Student: What is the most distinctive residue at this site?

Tutor: A phenylalanine on a helix of the target, a universal stress protein family member from Oryzihumus. Beside that helix runs a strand that pairs with the third strand of our 67-residue minibinder.

Student: These are the sequences.

Target: MTTSHTPTAPSLPVLAGVVSREDPVAVARVAAQEAARRGCGLRFLQVVPPGTTPEERAEADELTFDAALRALHGRSRVSFTFETVAGDPASVLVDRSGAASLLVVGADVPHGGPAVARWCREHAACEVLTVGGEPIP

Starting binder: QDAYELEHGPGVIDAIIDLALRSGRPPVVLYRSSDGTLYLLIVKQARRSPDDPDTYTLDFEVRELDQ

Predicted structure:
Amino acid sequence: MTTSHTPTAPSLPVLAGVVSREDPVAVARVAAQEAARRGCGLRFLQVVPPGTTPEERAEADELTFDAALRALHGRSRVSFTFETVAGDPASVLVDRSGAASLLVVGADVPHGGPAVARWCREHAACEVLTVGGEPIP
Amino acid sequence: QDAYELEHGPGVIDAIIDLALRSGRPPVVLYRSSDGTLYLLIVKQARRSPDDPDTYTLDFEVRELDQ
Repeated sequence: MTTSHTPTAPSLPVLAGVVSREDPVAVARVAAQEAARRGCGLRFLQVVPPGTTPEERAEADELTFDAALRALHGRSRVSFTFETVAGDPASVLVDRSGAASLLVVGADVPHGGPAVARWCREHAACEVLTVGGEPIP
Repeated sequence: QDAYELEHGPGVIDAIIDLALRSGRPPVVLYRSSDGTLYLLIVKQARRSPDDPDTYTLDFEVRELDQ
């Protein structure tokens, strides 16, 4: 538990995967908690799927960035990466999982959305944790 | 070094990237989030993809400030 100057063998970060049309708050919270528990970095990746307008993209960027900061819960000196990528969410997330120790994504919705979480569970190179859109507790 | 004051809302990410790209050193941003919390951000690096303007990365250190 001794903290030292920059070690040479860091653990791979927790990757939070957010699709730009989804509510990022629960994914951000779980990913930040997992990064803290693991003592590793936190990387946010927002995926902007085809058909997203520039206005939708700008709003989603801000919402996700804001949620990610609020998920840190006052922890100081957090090394934090925010990345946004245009593309198919399932493909982008699987591709980036190779550089992560954990991929955190939202659970698939019934009857409506692509099966992004299922695809990630089936193809990701790292552990996948899904976060449900929980109803009121 | 001067802190740039920004708040949540559309375009804030582009503003942070633009500050970082034109600054000669990592800029310091005072960011007010949607719940009113203040964060001090040291923007260590900002990159836009040369081939895709919708792709970018921000690396920074964050400190939450008291309200």

Tutor: That phenylalanine is the target's Phe65. All structures and binding outcomes here are computer predictions, not measurements. Each trial makes replacements in the template, the best binder so far.

Student: Could tyrosine in place of Glu61 give the binder a tighter hold?

Tutor: No, the predicted hold stays similar. On the third strand, tyrosine keeps glutamate's contact with the target's Arg77 and adds Ser79, but a neighbouring backbone hydrogen bond disappears.

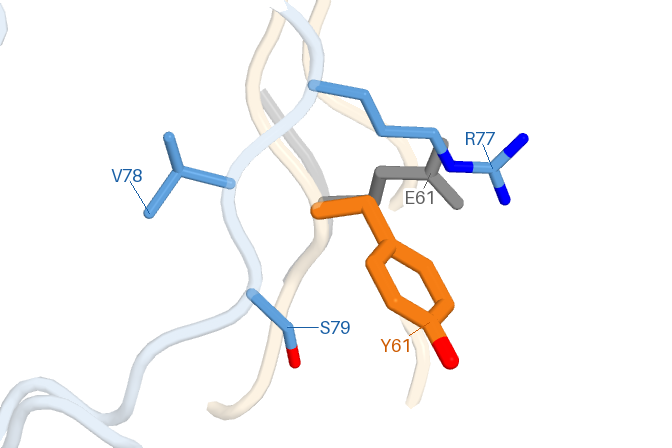
Tyrosine (orange) in place of Glu61 (gray), with the target's Arg77, Val78 and Ser79 in blue. Here and below, any dashes link polar atoms that lie close in one sampled model; only those that persist from model to model count as bonds in the text.

Student: In the model, does asparagine in place of Asp59 tighten or loosen the complex?

Tutor: Neither. This third-strand residue loses its hydrogen bond to the target's Thr81, which suggests that bond contributes little.

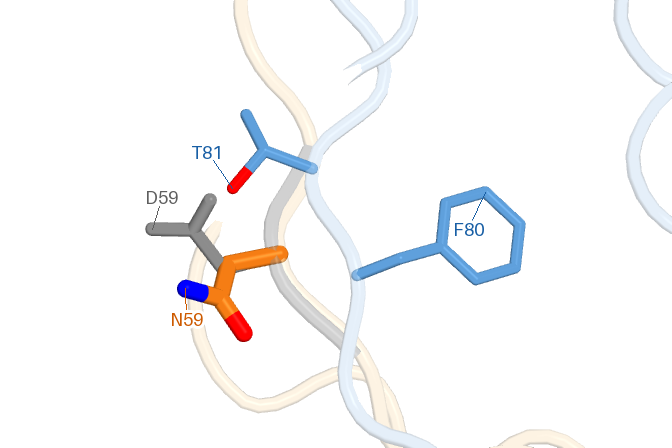
Asparagine in place of Asp59, near the target's Phe80 and Thr81.

Student: With alanine in place of Leu41, is the binder predicted to outperform the template?

Tutor: No, they are on par. Leucine reaches from the second strand to the target's Phe65 and Leu69, and alanine falls short. The binder's Tyr31 also covers both, perhaps sufficiently.

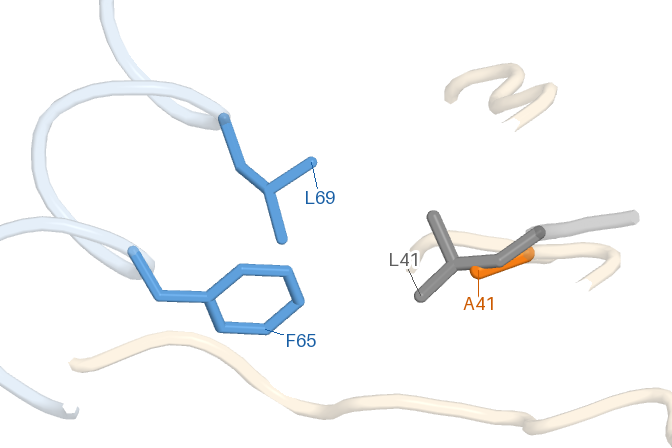
Alanine in place of Leu41, with the target's Phe65 and Leu69.

Student: How would you categorise asparagine in place of Asp54 together with tyrosine in place of Leu58?

Tutor: Strongly affinity-reducing, by prediction. Loop residue 54 loses its salt bridge to the target's Arg57. On the third strand, the new tyrosine engages the target's Asp61 and Phe82, while the binder's Tyr56 loses its side-chain contacts with both. The rings may compete, but neither replacement can be blamed alone.

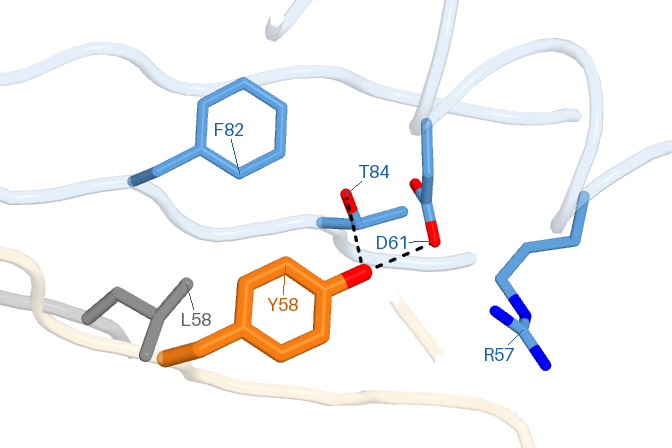
Tyrosine in place of Leu58, with the target's Arg57, Asp61, Phe82 and Thr84.

Student: Is a variant with serine in place of Thr57 and tyrosine in place of Glu64 predicted to bind more strongly?

Tutor: No, it appears comparable. Both sit on the third strand, where serine now meets the target's Glu83. Tyrosine trades a hydrogen bond to the target's Gly74 backbone for one to Arg75's, and rests against His73 and Ser76.

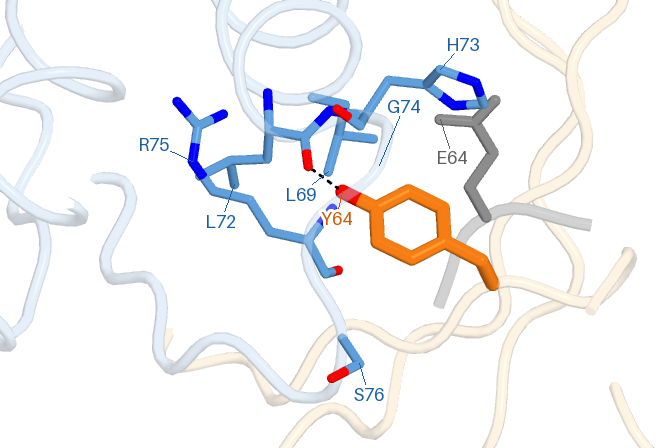
Tyrosine in place of Glu64, beside the target's His73, Gly74, Arg75 and Ser76.

Student: Could methionine in place of Asp52, plus tyrosine in place of Phe60, tighten the hold?

Tutor: No, the predicted hold is looser. The loop methionine gains contact with the target's Val85, and the third-strand tyrosine retains Phe65 and Phe80. A hydroxyl may suit those nonpolar neighbours poorly, but the contacts don't identify the cause.

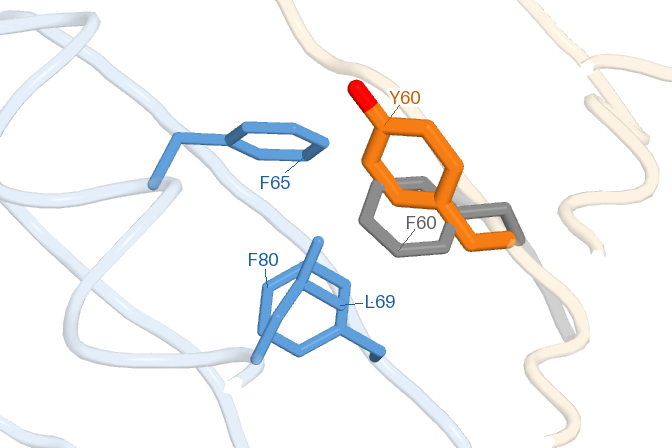
Tyrosine in place of Phe60, among the target's Phe65, Leu69 and Phe80.

Student: Does arginine in place of His8 tighten or loosen the modelled complex?

Tutor: It tightens it. Histidine, in a loop, only grazes the target's Glu62 and Asp66, whereas arginine forms a salt bridge with Glu62. A positive charge plausibly suits this acidic patch. This variant becomes the template.

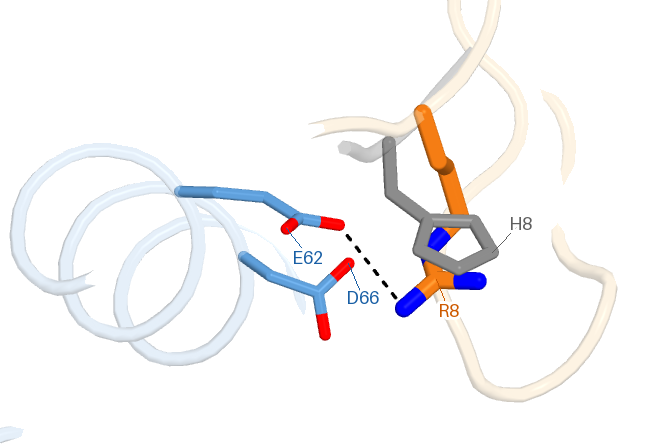
Arginine in place of His8, near the target's Glu62 and Asp66.

Student: Does glutamate in place of Pro53 make a better binder in the model?

Tutor: No, the two are level. The loop proline has no lasting target contact, and glutamate merely brushes the target's Arg57, forming no salt bridge.

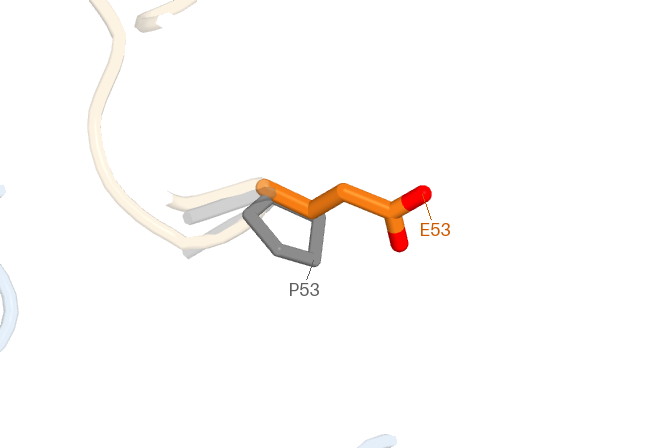
Glutamate in place of Pro53, with no target residue close enough to show.

Student: Which category fits leucine in place of Thr37 combined with alanine in place of Val62?

Tutor: Affinity-enhancing, as computed. On the second strand, leucine lies against the target's His73, which threonine hardly reaches. On the third, alanine gives up the target's Leu69 but keeps Phe80 and the backbone pairing with Val78. The added contact may help, though the credit can't be divided. Both replacements join Arg8 in the template.

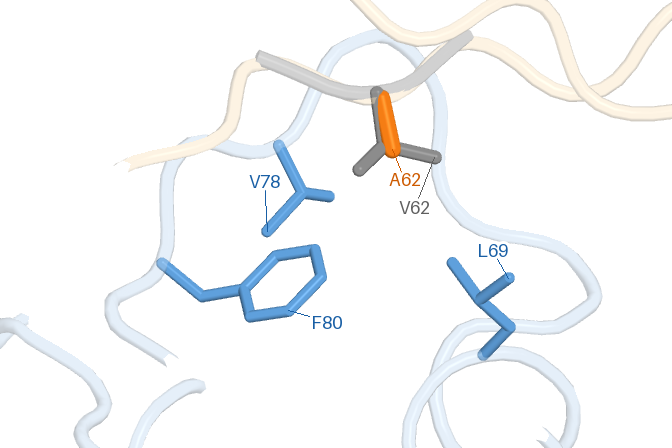
Alanine in place of Val62, with the target's Leu69, Val78 and Phe80.

Student: Is asparagine in place of Asp52 expected to strengthen binding?

Tutor: No, it looks comparable. Either loop residue only skims the target's Ala86, so the charge seems unimportant.

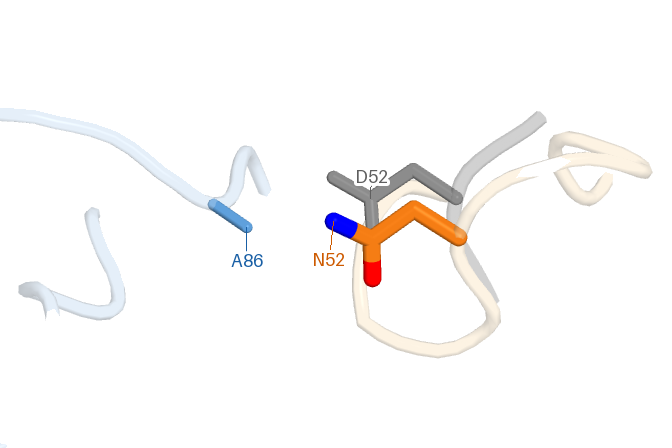
Asparagine in place of Asp52, near the target's Ala86.

Student: Could arginine in place of Tyr56 give a firmer grip?

Tutor: No, a looser one is predicted. This third-strand tyrosine hydrogen-bonds to the target's Asp61 and Thr84 and nestles against Phe82. Arginine keeps the backbone pairing and contact with Thr84 but loses the rest. It also brings positive charge near the target's Arg57, probably adding repulsion.

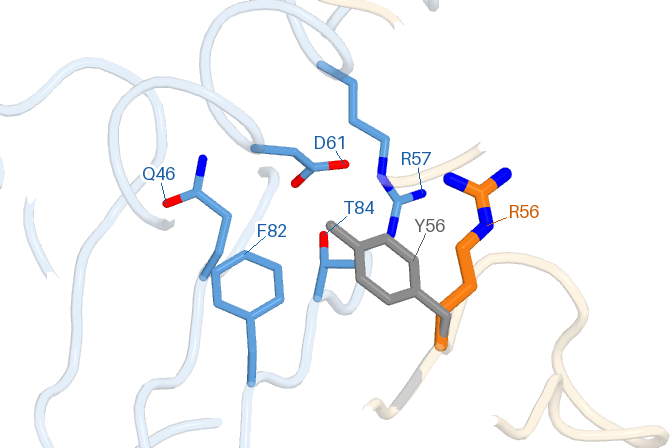
Arginine in place of Tyr56, with the target's Arg57, Asp61, Phe82 and Thr84.

Student: Does threonine in place of Asp59 tighten or loosen things?

Tutor: Neither; the modelled complex holds about as well. As with asparagine, the hydrogen bond to the target's Thr81 goes without evident cost.

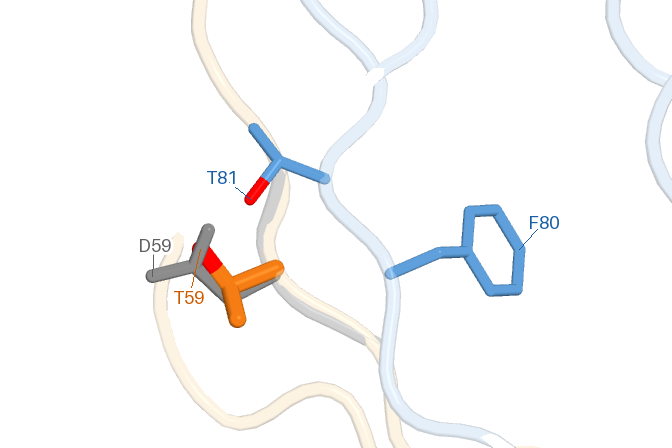
Threonine in place of Asp59, near the target's Phe80 and Thr81.

Student: Would serine in place of Ala62 be predicted to beat the template?

Tutor: No, they are on par. Serine loses contact with the target's Phe80 but adds a hydrogen bond to the Val78 backbone, perhaps an even exchange.

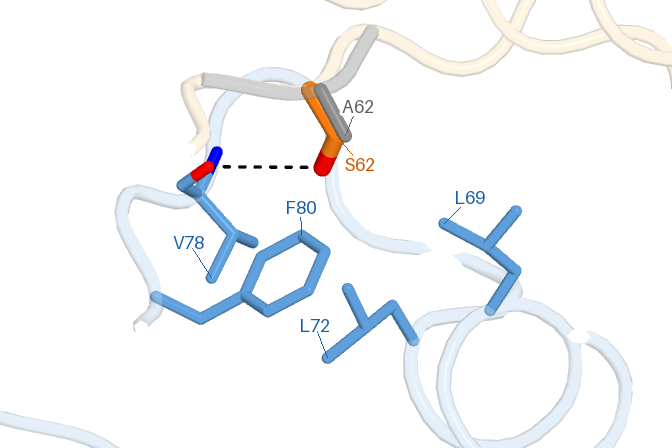
Serine in place of Ala62, with the target's Val78 and Phe80.

Student: How would you classify histidine in place of Arg8?

Tutor: Affinity-reducing, in the prediction. Histidine touches the target's Glu62, Leu63 and Asp66, while arginine in this template makes only glancing contact. However, the binder's Gly9, Pro10 and Val12 lose contacts with that helix. Arginine's charge may help position the loop even without a steady salt bridge.

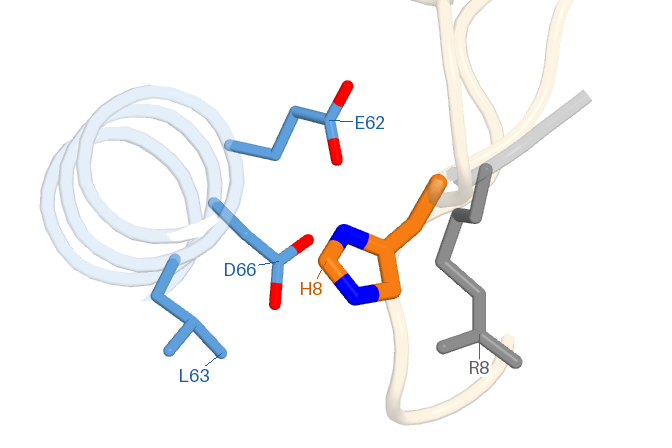
Histidine in place of Arg8, with the target's Glu62, Leu63 and Asp66.

Student: With phenylalanine in place of Tyr56 and valine in place of Thr57, is stronger binding predicted?

Tutor: No, it appears weaker. Valine touches the target's Glu83 just as threonine does. Phenylalanine preserves the ring contacts but lacks the hydroxyl, so side-chain hydrogen bonds to the target's Asp61 and Thr84 vanish. That is the likelier cause, though this trial doesn't isolate it.

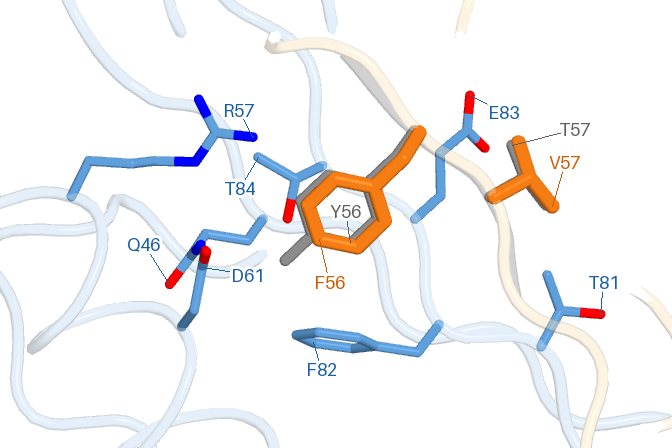
Phenylalanine in place of Tyr56 and valine in place of Thr57, with the target's Asp61, Phe82, Glu83 and Thr84.

Student: Could leucine in place of Tyr56 tighten the hold?

Tutor: No, the predicted hold is far looser. Leucine stays with the target's Thr84 but loses Asp61, Phe82 and the side-chain hydrogen bonds. Alongside the arginine and phenylalanine results, this suggests both ring and hydroxyl matter.

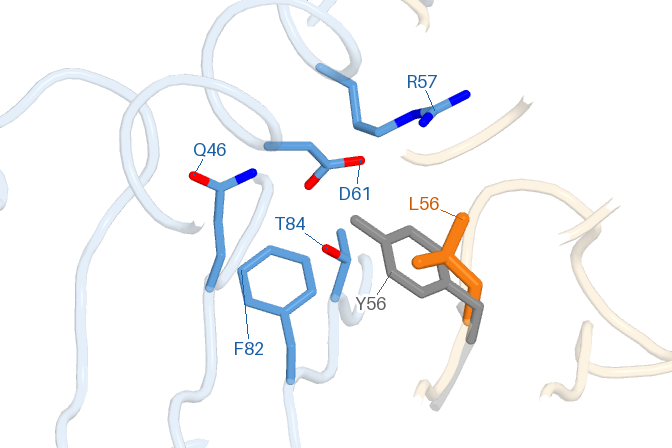
Leucine in place of Tyr56, with the target's Asp61, Phe82 and Thr84.

Student: In the model, does alanine in place of Glu64 tighten or loosen the complex?

Tutor: It loosens it greatly. Glutamate hydrogen-bonds to the target's His73 and the Gly74 backbone, and alanine reaches neither. Since tyrosine was tolerated in an earlier pairing, the need seems to be a long side chain that can hydrogen-bond to this loop.

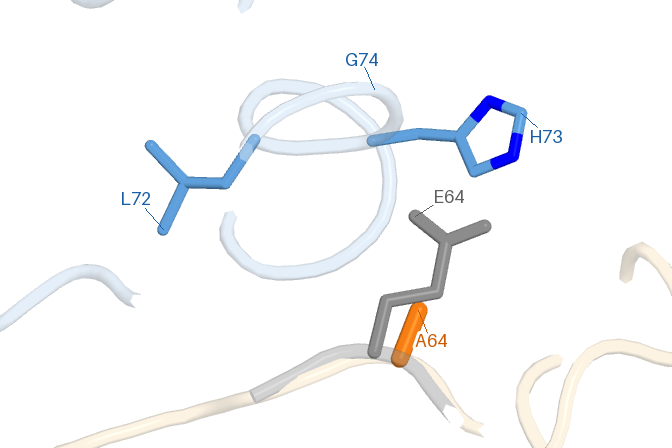
Alanine in place of Glu64, near the target's Leu72, His73 and Gly74.

Student: Which design is best overall?

Tutor: The template carrying Arg8, Leu37 and Ala62. It is predicted to bind far better than the starting design, with a confidently modelled interface.

Its sequence is: QDAYELERGPGVIDAIIDLALRSGRPPVVLYRSSDGLLYLLIVKQARRSPDDPDTYTLDFEARELDQ

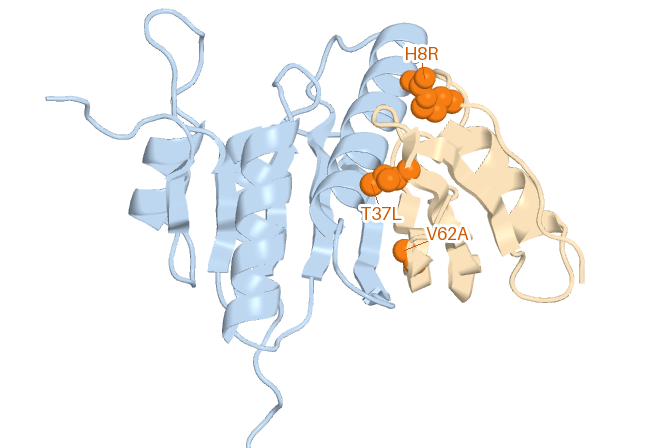
The final complex, with the target pale blue, the binder pale orange and the changed side chains as orange spheres.

Student: So what does this target want from a binder?

Tutor: The predictions favor a binder strand paired with the target's Val78 to Thr84 and anchored at both ends. At binder position 56 they favor tyrosine, its ring against the target's Phe82 and its hydroxyl bonding to Asp61 and Thr84. At 64 they favor a long hydrogen-bonding side chain reaching the target's His73 loop.

Between these anchors, the binder's Ile13, Ile16, Tyr31 and Phe60 give the target's Phe65 nonpolar cover. Arginine is preferred over histidine at binder position 8, near the target's acidic helix face, and Leu37 with Ala62 is favored as a pair. Binder positions 41, 53, 59 and 61 tolerate the replacements tried.

The predictions argue against replacing Tyr56 or trimming Glu64 to alanine. They also disfavor tyrosine at 58 combined with asparagine at 54, and tyrosine at 60 combined with methionine at 52.